# Mutating a minibinder against a *Rhizoctonia solani* lectin domain

A tryptophan stood out as the only aromatic residue of this binding site, a surface made mostly of loops rich in glycine, proline and valine. The target was a ricin B lectin domain-containing protein from *Rhizoctonia solani*, and the binder was a three-helix miniprotein of 64 residues.

Target sequence: MSLKPGIYELQNVENQQWAGVGGVPAMDPPPPVNLKGVPDIMKANFRFVHQVGDYYHILIPGMDKSEIRSQDDTVKVIPFSSRQTWIVKSVEKDSYYIKDPESGGYWTLVESTDPWGTQIRLEPTTRSLSQVWKFSISLGPVVQISDA

Starting binder: KPPRPPSVAYFARNLGSRVAQGATEAELRLAREILRAYVRTFRVDDDLVRQVAALVERKLRALQ

Co-folded model of the target and the binder:
């Protein structure tokens, strides 16, 4: 069943961590950083914009000047980069693989020494649950903390 | 006054929104540790980050 376009939170099926950004250096512009497995309280929202077939653009609301891209066999959030298309393939209800059409690598949650979360790498299919993501629809933005 | 770095804005707004949505005591204690580590690691001095930290502390006090 193809993914309905919308805003989702992504939870890795193997270890129950969520896809998120983690801590990013306080720089302008920020450096490129890996997309990571993070705890629930730090999970990101991801906007999936349908293109054609199983192809999607993936955006992070609140990071409008950055793009989710493949780089160095990892999934990175890169400022001022061109937009990448991703393949989103159904596994079962609400569960999907996310694949880079160019390299053929799947979003895979792997152990990492990064203190800000487990790294998401692009790896060939392994039939591992570390490559399976449960998509939960987000009800949209909540009340924002305003500057005061 | 220099503008807030976009990475700090995203971090504070995302974490703050999650805390405001509702968080268990365990999640609040984790958010406290995350905020402390973020500020320390990246030498963050930002009013929005302080507001999120204050929100976390208010919610923890309300549970005691």
């Amino acid at each position: 069943m193809s993914l309905k376009p919308g805003i989702y939170e992504l939870q890795n099926v193997e270890n129950q961590q969520w896809a998120g950004v983690g801590g990013v250096p306080a720089m302008d512009p920020p450096p490129p950083v890996n997309l990571k497995g993070v705890p629930d309280i730090m999970k990101a929202n991801f906007r999936f914009v349908h293109q054609v077939g199983d192809y999607y653009h993936i955006l992070i609301p609140g990071m409008d000047k950055s793009e989710i891209r493949s780089q160095d066999d990892t999934v990175k959030v890169i400022p001022f980069s061109s937009r990448q298309t991703w393949i989103v393939k159904s596994v079962e209800k609400d569960s999907y693989y996310i694949k880079d059409p160019e390299s053929g690598g799947y979003w895979t949650l792997v152990e990492s020494t990064d203190p800000w979360g487990t790294q998401i790498r692009l790896e060939p299919t392994t039939r591992s649950l570390s490559q399976v993501w449960k998509f939960s629809i987000s009800l949209g933005p909540v009340v924002q903390i305003s500057d005061a | 006054k220099p503008p807030r770095p976009p990475s700090v804005a995203y971090f504070a707004r995302n974490l703050g929104s999650r805390v405001a949505q509702g968080a268990t005591e365990a999640e609040l204690r984790l958010a406290r540790e995350i905020l402390r580590a973020y500020v320390r690691t990246f030498r963050v001095d930002d009013d929005l980050v302080r507001q999120v930290a204050a929100l976390v502390e208010r919610k923890l006090r309300a549970l005691q």

All structures and binding outcomes here were computed, and none was checked by experiment. Each mutant was built from the incumbent, the best design at that point, and compared with it.

## R4->Y + I34->W

The binder's R4, in its opening loop, formed a salt bridge with target D147, while I34 in helix 2 rested against target M42. Replacing both with aromatics gave a mutant that ranked lower, so the starting design stayed.

Y4 found no lasting partner. W34 reached target P39, M42 and W116, but binder S7 and N14 lost hydrogen bonds to the target backbone. The large indole may have gained its contacts by displacing helix 1, though the two mutations were not separated.

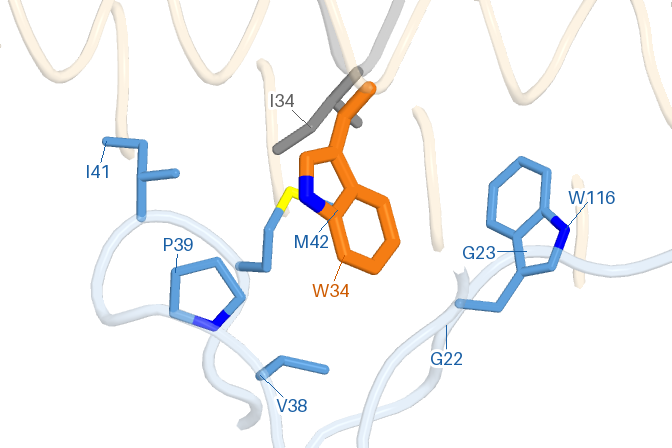
Close-up of I34->W with the old side chain in gray, the new one in orange and target residues, including P39, M42 and W116, in blue. These views use one predicted model apiece and draw its polar contacts as dashes; the description keeps to bonds found in a majority of the models.

## A37->S + Y38->E

In helix 2, A37 touched the target's tryptophan, W116. Its neighbor Y38 lay against target G23 and W116 and hydrogen-bonded to the backbone of V24. This mutant was expected to be a weaker binder and was dropped.

S37 added a hydrogen bond to W116, but E38 only grazed the tyrosine's former partners, and binder F42 lost touch with W116. A carboxylate was probably a poor substitute for a ring on this largely nonpolar patch.

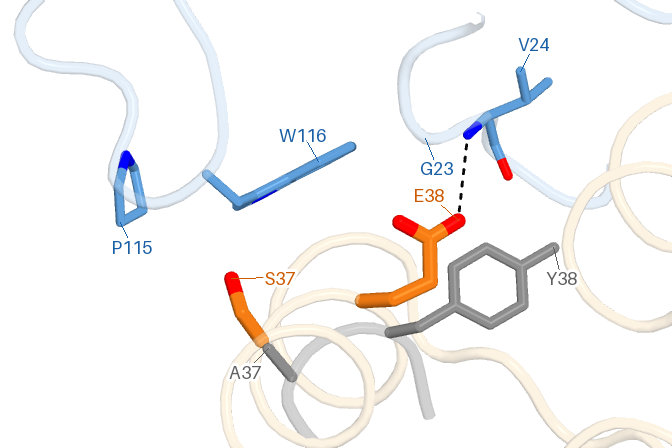
Close-up of A37->S + Y38->E with target G23, V24, P115 and W116.

## R18->Y

R18 in helix 1 made a salt bridge with target E9 and hydrogen bonds to N45 and the K43 backbone. It also leaned on target I41 and K43, close to the lysine's like charge. With tyrosine there, the design was far less likely to bind, by the model, and the incumbent stood.

The mutant could not be placed reliably on the target, which left no contacts to interpret. One possibility was that a rigid, bulky ring did not fit where a flexible chain had.

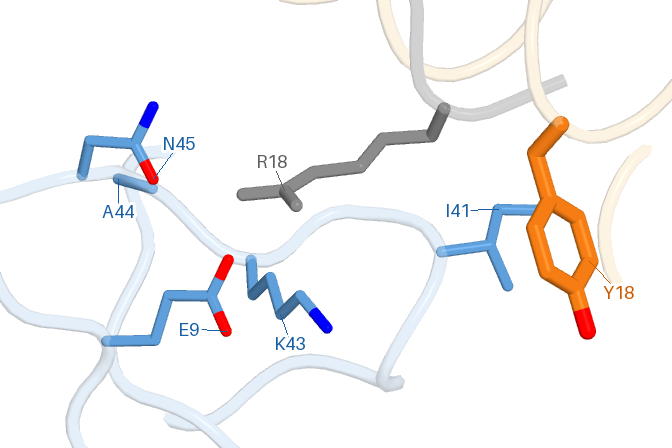
Close-up of R18->Y with target E9, I41, K43, A44 and N45.

## R4->S + A37->N

This pair replaced the binder's R4, the partner of target D147, and A37, which sat against target W116. The mutant ranked higher and became the incumbent, carrying both mutations forward.

S4 made no persistent contact, whereas N37 hydrogen-bonded to W116. Binder L48 also reached target D147, although S7 lost its hydrogen bond to the target's P25 backbone. A compact amide may have suited the edge of the tryptophan, but neither mutation could be credited alone. The R4 salt bridge was evidently dispensable in this combination.

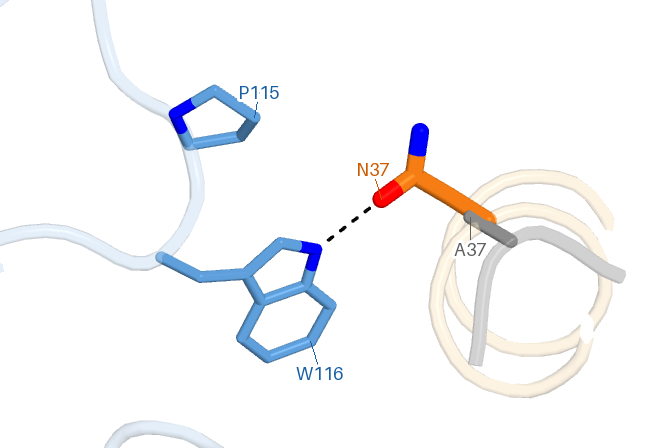
Close-up of A37->N with target P115 and W116.

## N37->R

The newly installed N37, hydrogen-bonded to target W116, was next lengthened to arginine. The result was expected to be a weaker binder, and asparagine was retained.

R37 lay along target P115 and W116 and bonded to the P115 backbone, but the hydrogen bond to W116 was gone. That trade, along with the cost of ordering a long, flexible side chain, might have explained the decline.

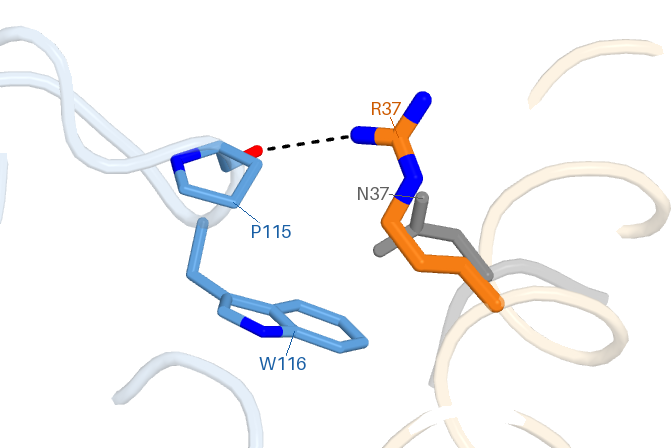
Close-up of N37->R with target P115 and W116.

## Y10->F

Y10 in helix 1 nestled among target V21, I60, G62 and M63. Removing its hydroxyl left the design less likely to bind, by the model, so the tyrosine stayed.

F10 kept the same neighbors, while elsewhere a salt bridge between binder R13 and target D147 disappeared and a few contacts formed. The contacts did not clearly explain why the hydroxyl mattered.

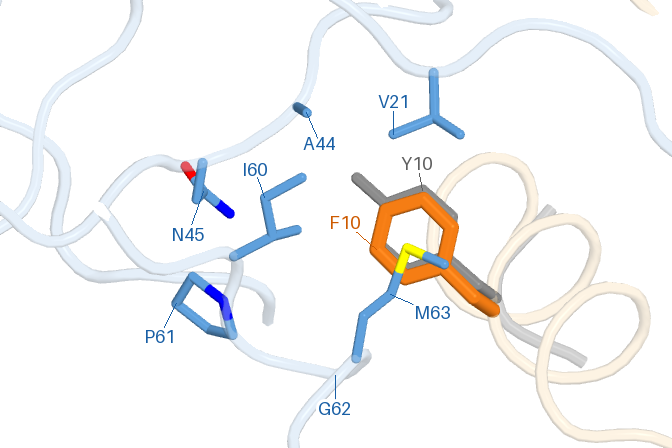
Close-up of Y10->F with target residues including V21, I60, G62 and M63.

## F42->M

The binder's F42, in helix 2, covered target G23, V24, P25 and W116. The methionine mutant ranked far lower and was discarded.

Of those partners, the new side chain kept only P25, and gains along helix 1 did not compensate. Methionine preserved the nonpolar character, so the missing feature was probably shape: a flat ring can lie across a glycine-containing loop and still reach the tryptophan.

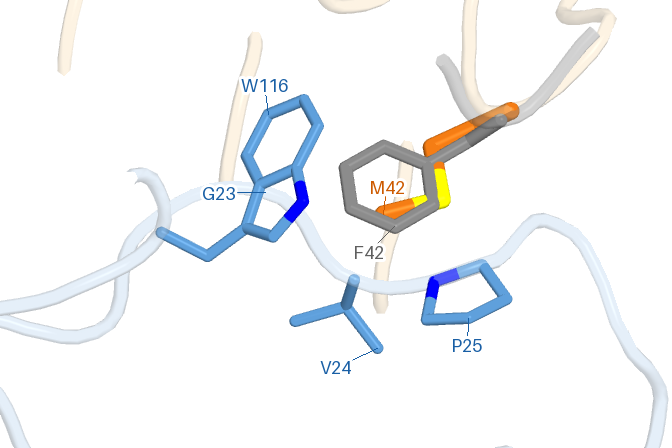
Close-up of F42->M with target G23, V24, P25 and W116.

## L15->Q + R18->I

Both of these helix 1 residues touched target I41, and R18 also had its polar links to target E9, K43 and N45. The double mutant was expected to be a much weaker binder, leaving the incumbent in place.

No trustworthy binding arrangement emerged. Glutamine put a polar group at a hydrophobic contact, and isoleucine brought branching close to the helix backbone. Either could have been responsible.

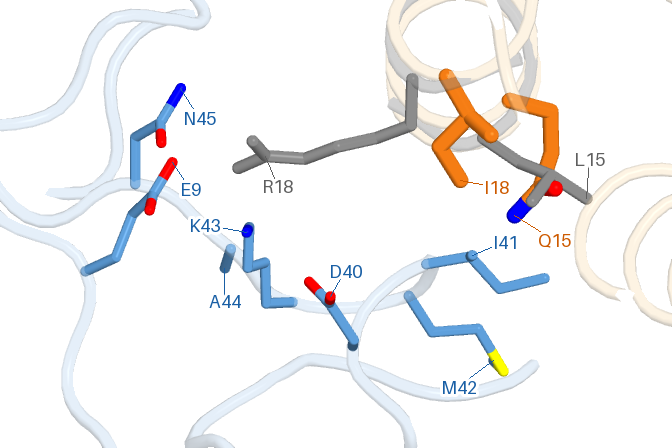
Close-up of L15->Q + R18->I with target residues including E9, I41, K43 and N45.

## S7->W

In the incumbent, S7 near the start of helix 1 only brushed target V24. Tryptophan made the design more likely to bind, by the model, and this mutant took over as the incumbent.

W7 settled among target V21, V24, P30, P31, V33, M63 and V77 and hydrogen-bonded to the P31 backbone. Binder P6 gained contacts with target D28 and M63, while R13 and L48 let go of target D147. The indole apparently filled a hydrophobic pocket that serine had left vacant, and its NH group offered a donor for the backbone.

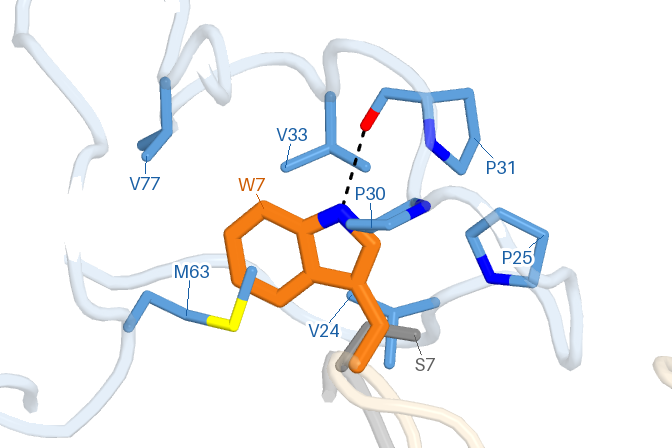
Close-up of S7->W with target V24, P25, P30, P31, V33, M63 and V77.

## F42->R + L55->M

Binder F42 spanned target G23, V24, P25 and W116, whereas L55 in helix 3 had no regular partner on the target. Changing both produced a lower-ranking mutant that was not kept.

R42 bonded to the G23 backbone and touched P25, but lost V24 and W116. Methionine at position 55 stayed clear of the target. The missing ring was again the likelier cause, although an effect within the binder's fold remained possible.

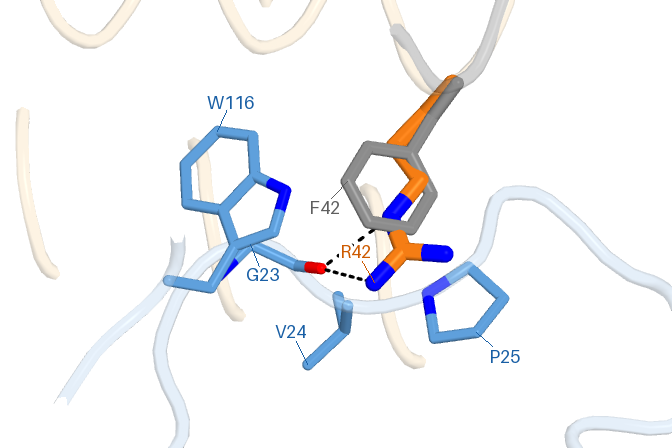
Close-up of F42->R with target G23, V24, P25 and W116.

## R18->A + F42->Y

Here the binder's R18, linked to target E9, I41, K43 and N45, was cut back, and F42, resting on target G23 through P25 and W116, received a hydroxyl. The mutant ranked about level with the incumbent, which was retained.

A18 touched only I41. Y42 preserved the ring's contacts and added a hydrogen bond to the G23 backbone. Either the arginine's polar network mattered less than it appeared to, or the tyrosine offset its loss. This suggested that the earlier declines involving position 18 reflected more than a missing salt bridge, perhaps the poor fit of the replacements.

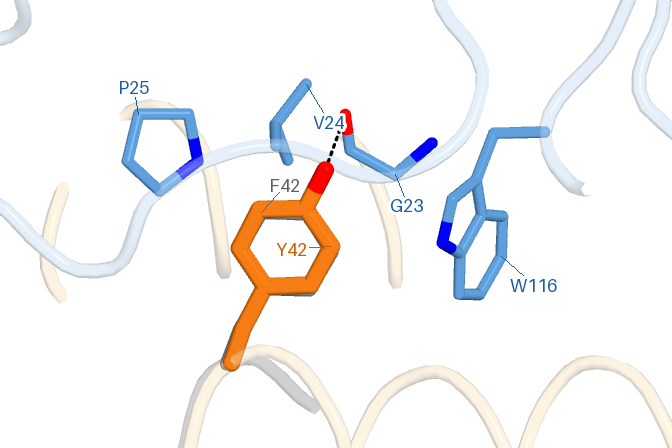
Close-up of F42->Y with target G23, V24, P25 and W116.

## A20->F + I34->V

A20 in helix 1 had no consistent target contact, and I34 in helix 2 met target M42. By the model, this mutant was far less likely to bind, and neither mutation was adopted.

F20 merely skimmed target Q144, and V34 still touched M42. Binder W7 shifted, losing its packing against target P31 while reaching S66 and P79. These modest changes did not account for so large a drop.

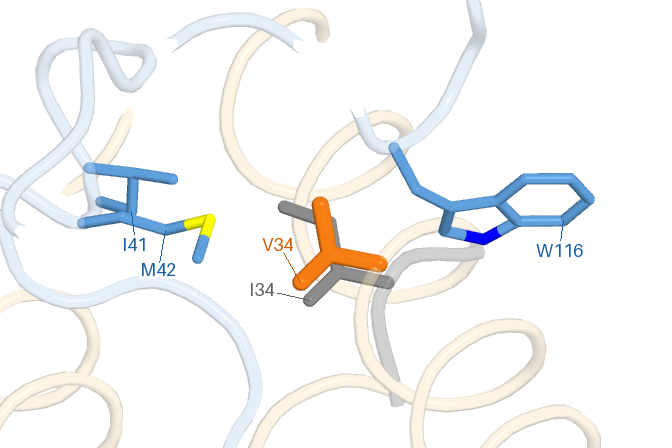
Close-up of I34->V with target I41, M42 and W116.

## Y38->I + V52->D

Binder Y38 contacted target G23, V24 and W116 and bonded to the V24 backbone, while V52 in helix 3 had only a glancing contact with target I145. A much weaker binder was expected from this pair, so the incumbent remained.

The predicted placement was too uncertain to read. Isoleucine lacked both the ring and the hydroxyl, and aspartate might have unsettled the helix bundle by adding charge at a nonpolar position. Their effects could not be told apart.

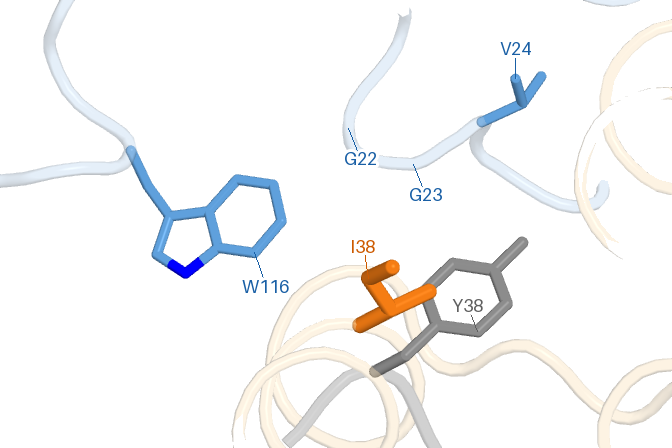
Close-up of Y38->I with target G22, G23, V24 and W116.

## Q51->H

Q51 in helix 3 sat at the fringe of the interface, just reaching target I145. Histidine left the design about as likely to bind, by the model, and was not carried forward.

H51 made only faint contact with target I145 and S146. The position was probably too peripheral for this exchange to matter.

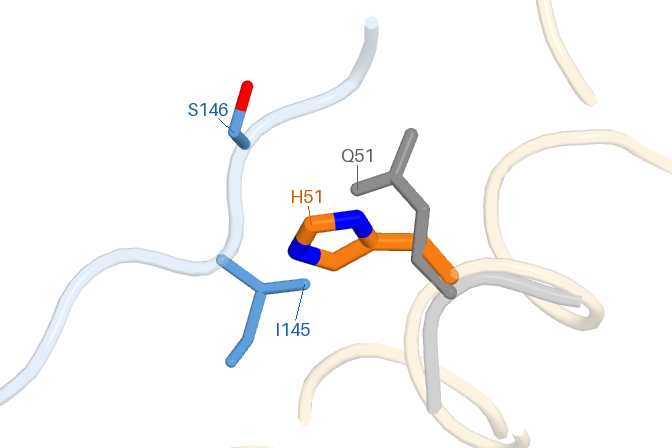
Close-up of Q51->H with target I145 and S146.

## A12->G

A12 in helix 1 lightly touched target I145. The glycine mutant ranked much the same, and the incumbent held.

G12 had no stable target contact, while neighboring R13 gained a hydrogen bond to the target's G62 backbone. Glycine usually destabilizes helices, but any such cost seemed small or offset here.

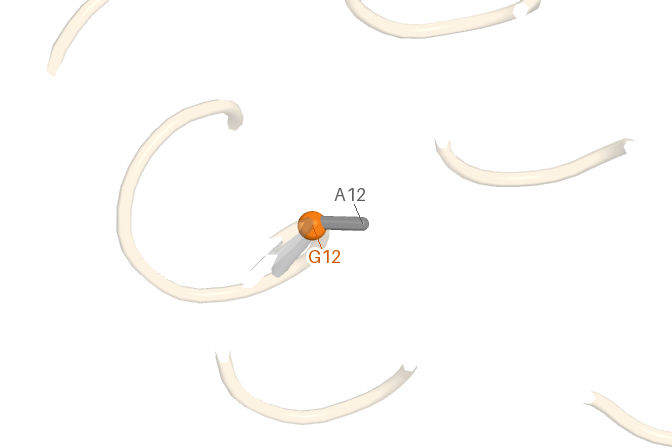
Close-up of A12->G, with no target residue near enough to be drawn.

## V44->I

V44, in the loop between helices 2 and 3, made marginal contact with target A26. The isoleucine mutant was expected to be neither a stronger nor a weaker binder, so valine stayed.

I44 was just as loosely engaged with A26, although binder F11 gained a contact with target W116. The added carbon apparently had little to fill.

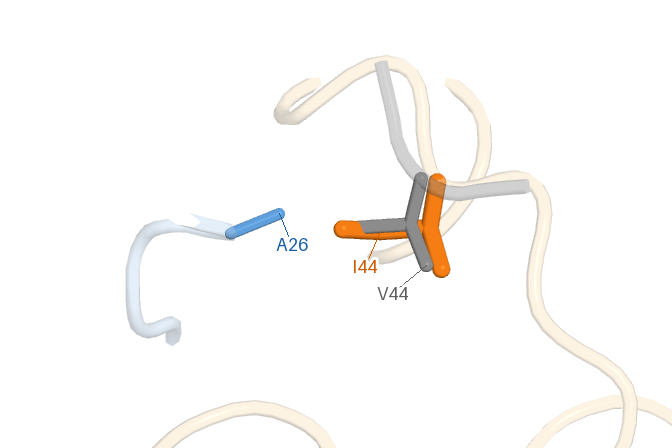
Close-up of V44->I with target A26.

## The resulting design

The best design overall carried R4->S + S7->W + A37->N. It ranked far higher than the starting binder, and its interface was predicted with confidence.

Final binder: KPPSPPWVAYFARNLGSRVAQGATEAELRLAREILRNYVRTFRVDDDLVRQVAALVERKLRALQ

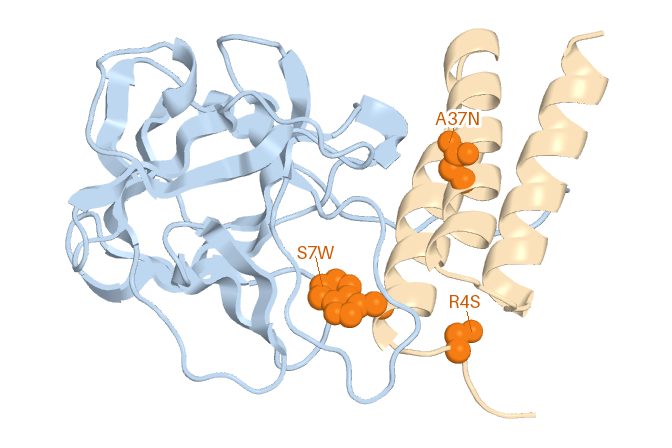
The whole final complex, with the target in pale blue, the binder in pale orange and the side chains that differ from the start as orange spheres.

## What the predictions favored

The predictions favored aromatic side chains against the target's nonpolar loops. On helix 1, that meant tryptophan at binder position 7, in the pocket around target V24, P31, V33 and M63, and tyrosine over phenylalanine at position 10. On helix 2, it meant Y38 and a ring at position 42 against target G23, V24 and W116. Phenylalanine served at 42, and tyrosine was tolerated alongside R18->A.

Beside target W116, compact, polar N37 was preferred to arginine. Binder L15 and I34 supplied aliphatic contacts with target I41 and M42 and were best left alone, although they were only changed in double mutants. Position 18 accommodated arginine, or alanine when paired with Y42.

The changes to avoid were nonaromatic residues at binder positions 38 and 42, tyrosine at 18, and the pairs L15->Q + R18->I, R4->Y + I34->W and A20->F + I34->V. Salt bridges to target D147 appeared dispensable, and the substitutions at peripheral binder positions 12, 44 and 51 made little predicted difference.